# Mutating a helical minibinder against methylmalonyl-CoA mutase

The surface that the binder covered on bacterial methylmalonyl-CoA mutase consisted of several loops, bordered by strands and by helices rich in charged residues. The binder had 91 residues and contacted it through two helices. All structures and binding effects described here came from computation rather than experiment.

Target sequence: MPKRQQRIIMAKMGLDSHDNGLRIVSKWLADSGYEVIYAGVYNSAERILQMTIEEGADAIGLSFLGGEHLHYTGKLLEMLRTHDLGHVKFFAGGIIPPADVVALKDMGVDAVFTPGAQRREILSVIGKCLGVSEDSVHEK

Starting binder: SLREIESEFLEKQSKFSEELSEIYREVKKERYERLAELYGKGLSPEELEKRRREIDKEAAEIFDEKFEEFAEELDEIHREYFRERREARRQ

Predicted starting complex, target first:
């Protein structure tokens, strides 16, 4: 049977309003057949948790440019765990130092994307995490 | 349409953009200054990484404090967006 359409929340937390990369990746995901719940900027961990529950999201993607990635990721992952949402996939992207990429994965982040990651790479990794094969229509 | 609902949501968020961006820049400036001072101390790579993470965490905590000043109004915008989005999906 075909896998049902996967739902991905795409967001930035806190006061960081730099959303160009978030919007671009969100478009790539939508074009590939995912349902993107674009939550924009200025999200709290509590708001993202509530959206995850109410929308039945399969994954959360966050973009970080200002050094807040460990803080907000730790906060949100703990809330997901305590609400029995540990199955929700977690993707982080943005300007993330190499040592922190390792730290994020050790915390339970399913994939981390740093500057230079290509569209095909991002879609392939997310597809594998969610059990969705990449469609040949989207090979470019 | 979902596209129109999302566009209105983003427009409402943007009304806070100038004030929130100014706060964000102020916190980032202090963070940058602390990082620059840190890198002038000649610490080991491991100590630098530990202190950088502490500075980042402290900045993020200030973001949380400042964010709380706007939280109720931003939260209402998100709640309205979700309600409208759910209604559109039922059709």
């Amino acid at each position: 049977m075909p896998k049902r359409q996967q739902r991905i929340i795409m967001a930035k937390m806190g006061l960081d309003s730099h959303d160009n990369g978030l919007r671009i990746v969100s478009k790539w995901l939508a074009d590939s057949g995912y349902e993107v719940i674009y939550a924009g900027v200025y999200n709290s961990a509590e708001r993202i948790l509530q959206m995850t529950i109410e929308e039945g999201a399969d994954a959360i993607g966050l973009s970080f440019l200002g050094g807040e990635h460990l803080h907000y990721t730790g906060k949100l992952l703990e809330m997901l765990r305590t609400h029995d949402l540990g199955h929700v996939k977690f993707f982080a992207g943005g300007i993330i130092p190499p040592a922190d990429v390792v730290a994020l994965k050790d915390m339970g982040v399913d994939a981390v994307f740093t500057p230079g990651a290509q569209r095909r790479e991002i879609l392939s990794v997310i597809g594998k995490c969610l059990g969705v094969s990449e469609d040949s229509v989207h090979e470019k | 349409s979902l596209r129109e609902i999302e566009s209105e949501f983003l427009e409402k968020q943007s009304k806070f953009s100038e004030e929130l961006s100014e706060i964000y820049r102020e916190v980032k400036k202090e963070r940058y200054e602390r990082l620059a001072e840190l890198y002038g101390k000649g610490l080991s790579p491991e100590e630098l990484e530990k202190r950088r993470r502490e500075i980042d965490k402290e900045a993020a905590e200030i973001f949380d404090e400042k964010f709380e000043e706007f939280a109720e109004e931003l939260d209402e915008i998100h709640r309205e967006y979700f309600r409208e989005r759910r209604e559109a999906r039922r059709q």

Each design added mutations to the best sequence so far, the baseline, and was compared with it. Residues belong to the binder unless assigned to the target.

## 1. Y24L/R52K

Predicted binding was much weaker with Y24L/R52K. In helix 1, leucine retained tyrosine's contact with target L15 but exchanged target D16 and H18 for Y42. In helix 2, lysine preserved the charge, yet lost arginine's packing against target P97 and its salt bridge to D100. Either change could have been responsible.

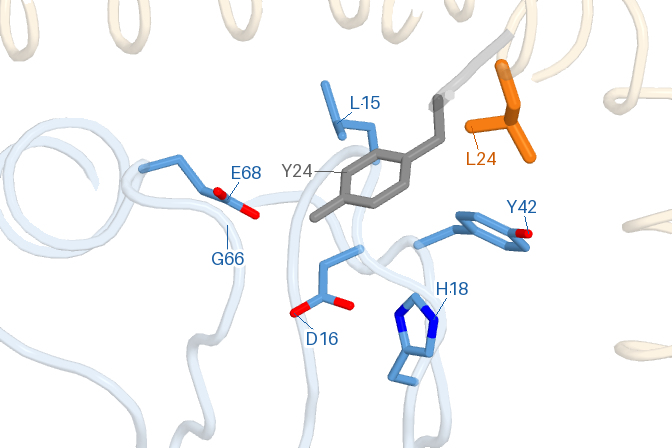
Y24L near target L15, D16, H18 and Y42, with the old side chain gray, the new one orange and target residues blue. Dashes in these pictures mark polar contacts in a single prediction; some don't hold up in repeat predictions, and the text doesn't count them.

## 2. D64Y/D75Q

D64Y/D75Q came out behind in the prediction. D64, in helix 2, had hydrogen-bonded to target H71 and Y72 and paired with K75. Tyrosine bonded instead to target E46 and the A45 backbone, perhaps a poor exchange for a salt bridge. Position 75 remained peripheral.

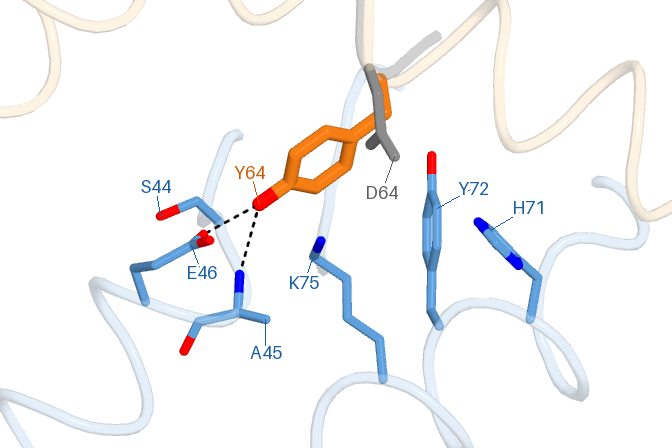
D64Y with target A45, E46, H71, Y72 and K75.

## 3. R53H/A60Q

R53H/A60Q was predicted to weaken binding greatly. R53 had touched target L70, bonded to the A99 backbone and paired with D100, whereas the shorter histidine only grazed D100. Q60 added a hydrogen bond to target Y72, but neighboring D56 and D64 each lost a contact, suggesting a wider disturbance along helix 2.

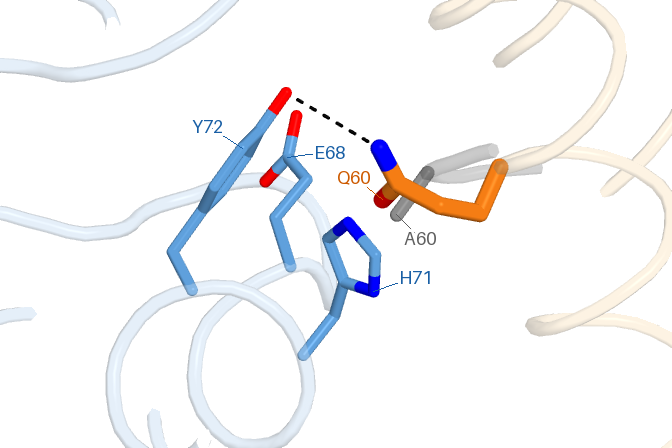
A60Q beside target E68, H71 and Y72.

## 4. R25N/F67Y

R25N/F67Y was computed to be favorable and became the baseline. Tyrosine kept phenylalanine's packing against target L15 and Y42 to S44, while adding contact with G14 and hydrogen bonds to the Y42 and S44 backbone. A hydroxyl suits such exposed loop backbone and probably explained the gain, since position 25 made no lasting contact.

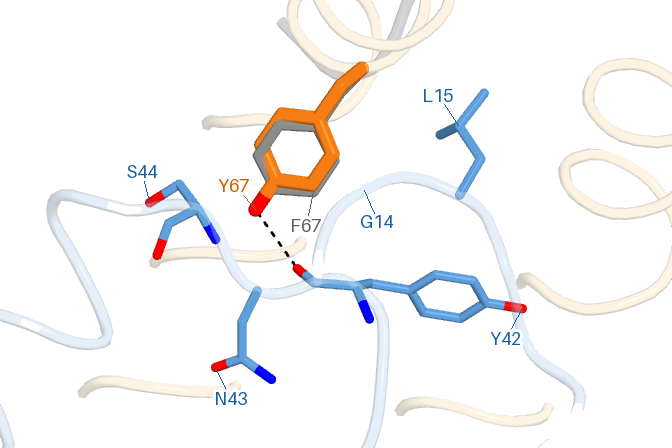
F67Y among target G14, L15, Y42, N43 and S44.

## 5. S17D/F63G

With S17D/F63G, predicted binding was stronger, and both mutations were carried forward. D17, in helix 1, hydrogen-bonded to target Y42, which serine had scarcely reached. Glycine gave up the packing of F63 against target L15 and E68, while Y24 gained a hydrogen bond to target E68. Removing the ring may have made room for Y24, although neither mutation was tested alone.

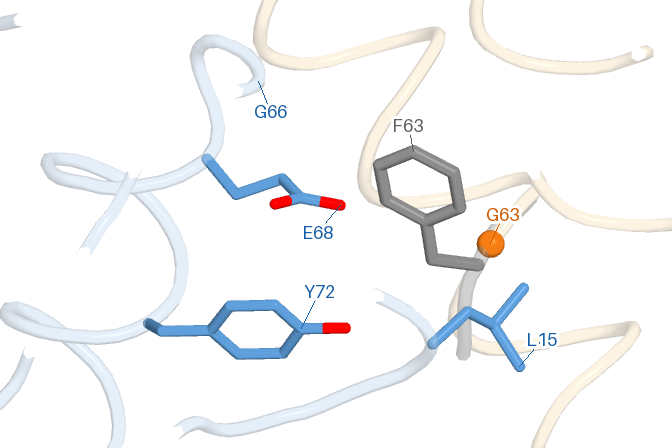
F63G near target L15, G66, E68 and Y72.

## 6. L20V/H78T/R89Y

L20V/H78T/R89Y was predicted to be harmless, but without a gain the baseline stayed. V20 touched target L15 as well as Y42, and T78 lost histidine's bond to target N43. Near the end of helix 2, Y89 replaced salt bridges to target E35 and E55 with a hydrogen bond to E35, while removing a positive charge near target R7. These changes may have cancelled.

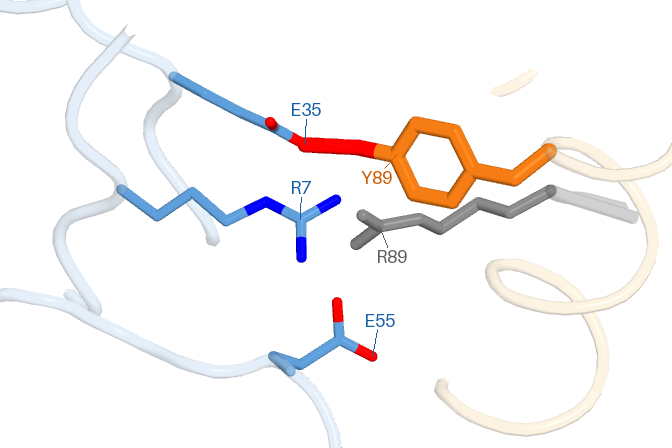
R89Y with target R7, E35 and E55.

## 7. Y24M/Y67L/R85D

The prediction for Y24M/Y67L/R85D was unfavorable. M24 retained only target L15, and L67 could not reproduce tyrosine's backbone hydrogen bonds. D85 lost arginine's contact with target I37 and its salt bridges to E35 and E55. All three removed polar interactions, so their individual costs remained unknown.

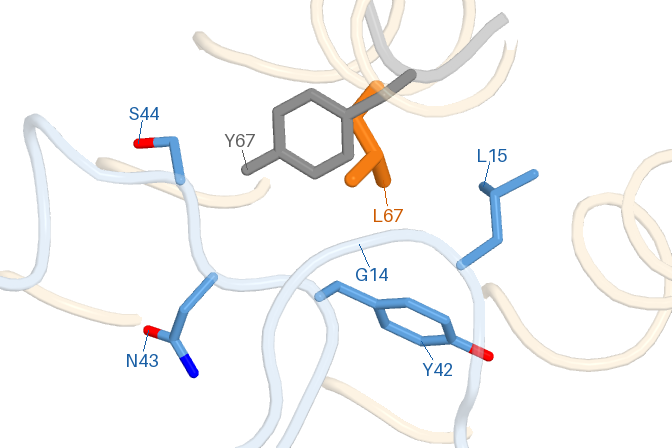
Y67L among target G14, L15, Y42, N43 and S44.

## 8. E6Q/G40A

E6Q/G40A left predicted binding essentially unchanged and was not adopted. Both sites lay in helix 1, outside the heart of the interface: residue 6 only brushed target Y38, and residue 40 had no persistent contact in either form.

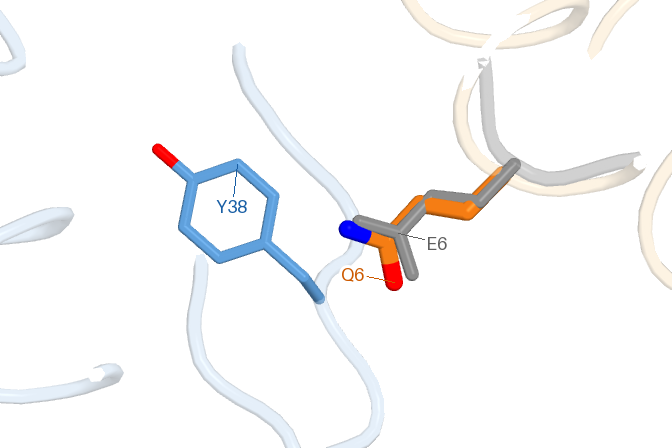
E6Q beside target Y38.

## 9. L10Y/R52V

L10Y/R52V was computed to be neutral, so the baseline stood. Y10 touched target Y38 more loosely than leucine had, and V52 lost target P97 and D100. A new salt bridge between binder E68 and target K75 may have compensated. The R52 contacts therefore appeared dispensable in this setting.

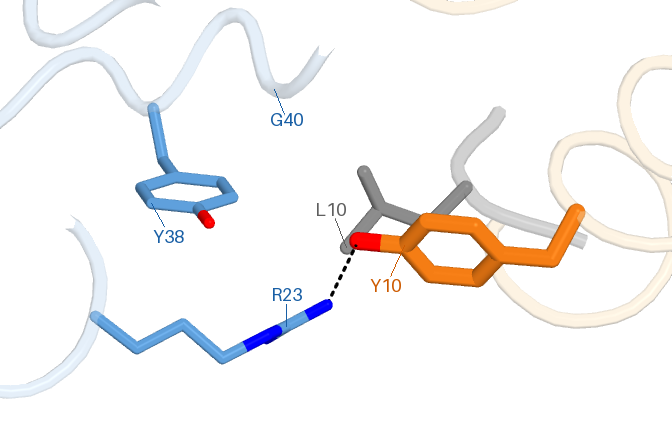
L10Y near target R23, Y38 and G40.

## 10. R52N/R86Y

R52N/R86Y was predicted to be harmful. Asparagine lost target P97 and D100, Y86 lost a marginal contact with target E54, and Y81 slipped off target M51. Because valine had shed the same position 52 contacts without a net penalty, that loss did not fully explain the result.

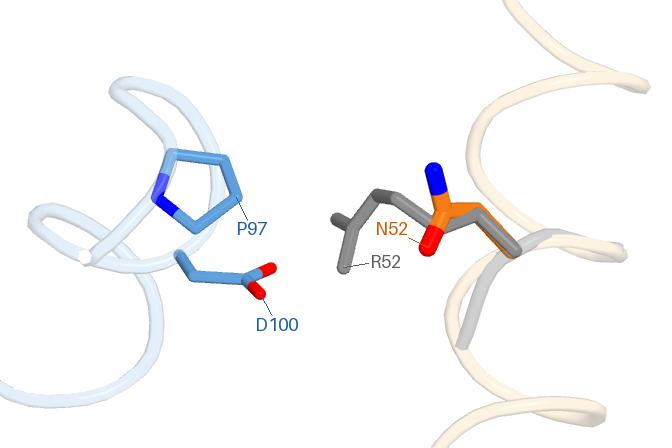
R52N with target P97 and D100.

## 11. R52I/R53M/D56P

R52I/R53M/D56P fell far behind in the prediction. The two hydrophobic replacements made no stable target contact, eliminating both salt bridges to target D100. P56 largely withdrew from target G67, and because proline lacks a backbone amide hydrogen, it may also have destabilized helix 2.

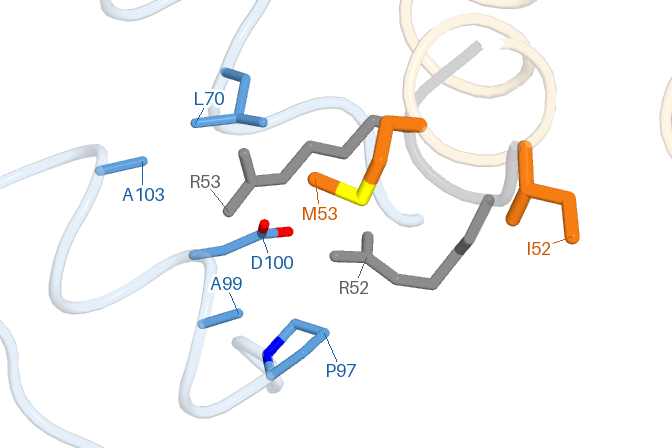
R52I and R53M near target L70, P97, A99 and D100.

## 12. D75R/R79H

Predicted binding hardly moved with D75R/R79H, and the pair was set aside. Both positions faced target R47 from helix 2. Histidine relieved the like-charge approach of R79, but R75 replaced an acidic contact with another positive charge, possibly offsetting that relief.

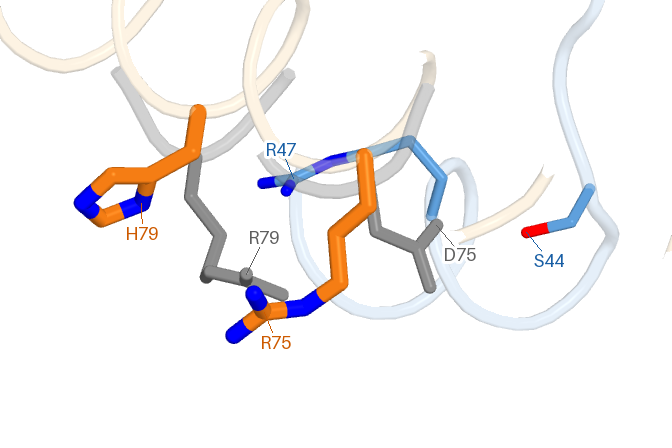
D75R and R79H beside target S44 and R47.

## 13. Q13R/Y24N/R86E

Q13R/Y24N/R86E was predicted to weaken binding. R13, in helix 1, kept glutamine's bond to the target V41 backbone and added one to A39. However, N24 lost target D16 and E68, and E86 made no contact. This echoed the earlier Y24 replacements without isolating the cause.

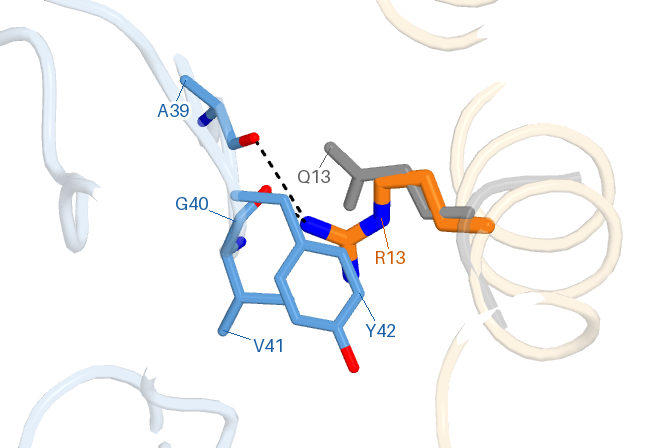
Q13R along target A39, G40, V41 and Y42.

## 14. R31L/E49H

For R31L/E49H, predicted binding was weaker. H49 replaced an acid near target D100 with a hydrogen bond and packed against target A99, an apparently sensible exchange. L31 lost arginine's bond to the target G66 backbone, although K28 took up that role. Lost packing by R52 and Y67 may have mattered, but the contacts gave no clear answer.

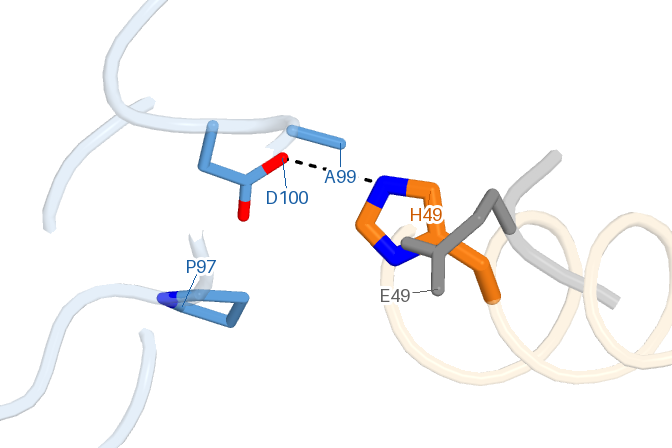
E49H near target P97, A99 and D100.

## 15. Q13R/D56E

Q13R/D56E was computed to be unfavorable. R13 bonded to the target V41 and Y42 backbone, while D17 lost its hydrogen bond to target Y42 and Y24 lost its bond to target E68. E56 reproduced aspartate's contacts. The long arginine may have unsettled helix 1, although its neighbors had responded differently in design 13.

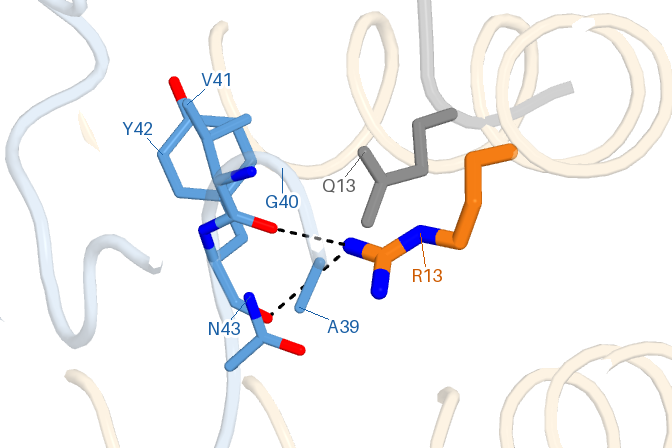
Q13R with target V41, Y42 and N43.

## 16. I23E/E49Y

I23E/E49Y came out level with the baseline and was not retained. Position 23 stayed at the fringe of target L15. Y49 removed a negative charge near target D100 and packed against A99, but R53 lost its bonds to both. The new packing and reduced repulsion may have balanced that loss.

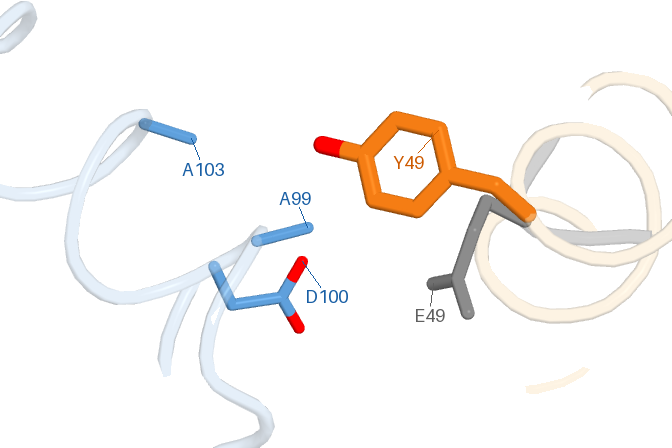
E49Y beside target A99, D100 and A103.

## 17. L2F/K28Q/R79E

L2F/K28Q/R79E was predicted to strengthen binding and became the baseline. E79 turned a like-charge approach to target R47 into a salt bridge and hydrogen-bonded to target Q50. Unlike the lysine it replaced, Q28 packed against target G66 and bonded to its backbone. Position 2 remained out of contact, so the other two mutations plausibly supplied the gain.

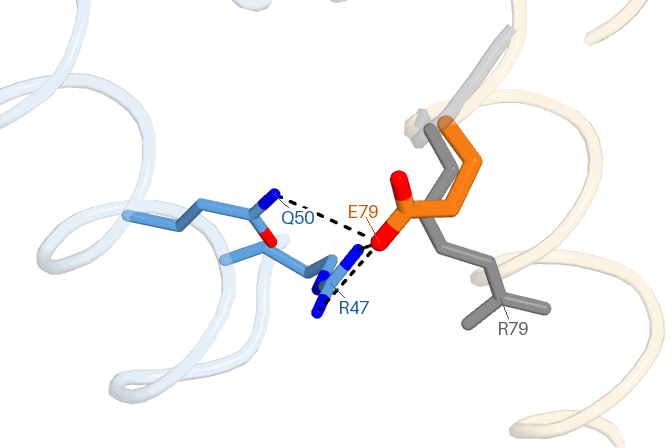
R79E with target R47 and Q50.

## The best design and the target's preferences

Design 17 was the best overall, combining R25N/F67Y, S17D/F63G and L2F/K28Q/R79E. Its predicted binding was much stronger than that of the starting binder, and its interface was modelled with confidence.

Final binder: SFREIESEFLEKQSKFDEELSEIYNEVQKERYERLAELYGKGLSPEELEKRRREIDKEAAEIGDEKYEEFAEELDEIHEEYFRERREARRQ

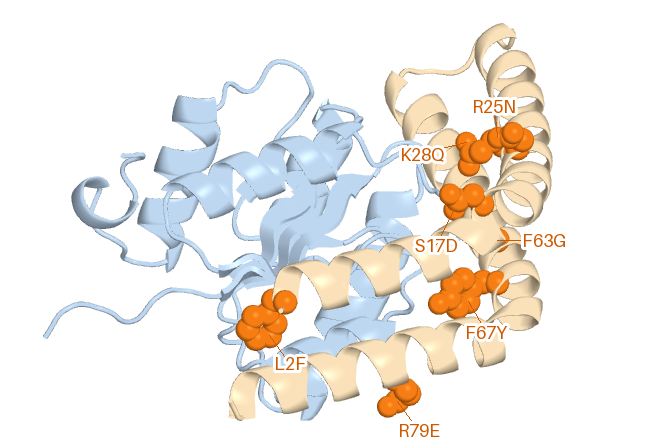
The final complex, with the target pale blue, the binder pale orange and side chains that differ from the start as orange spheres.

Although mutations were never tested singly, the predictions favored side chains that both packed and hydrogen-bonded at the target's loops. These included Y67 at the target Y42 and S44 backbone, Y24 between target L15 and E68, and Q13 and Q28 at target V41 and G66. D17 offered an acceptor to target Y42, while position 63 did not need a ring.

Around the loops, the predictions favored complementary charge: acids at 64 and 79 for target K75 and R47, and arginines at 53 for target D100 and at 85 for target E35 and E55. The evidence for R52 was mixed, and positions 6, 23 and 89 tolerated the replacements tried. The changes to avoid, on these predictions, were replacing Y24 or R53, losing the hydroxyl at 67, lengthening Q13 to arginine, giving up the charge pairs at 64 or 85, and placing proline within helix 2.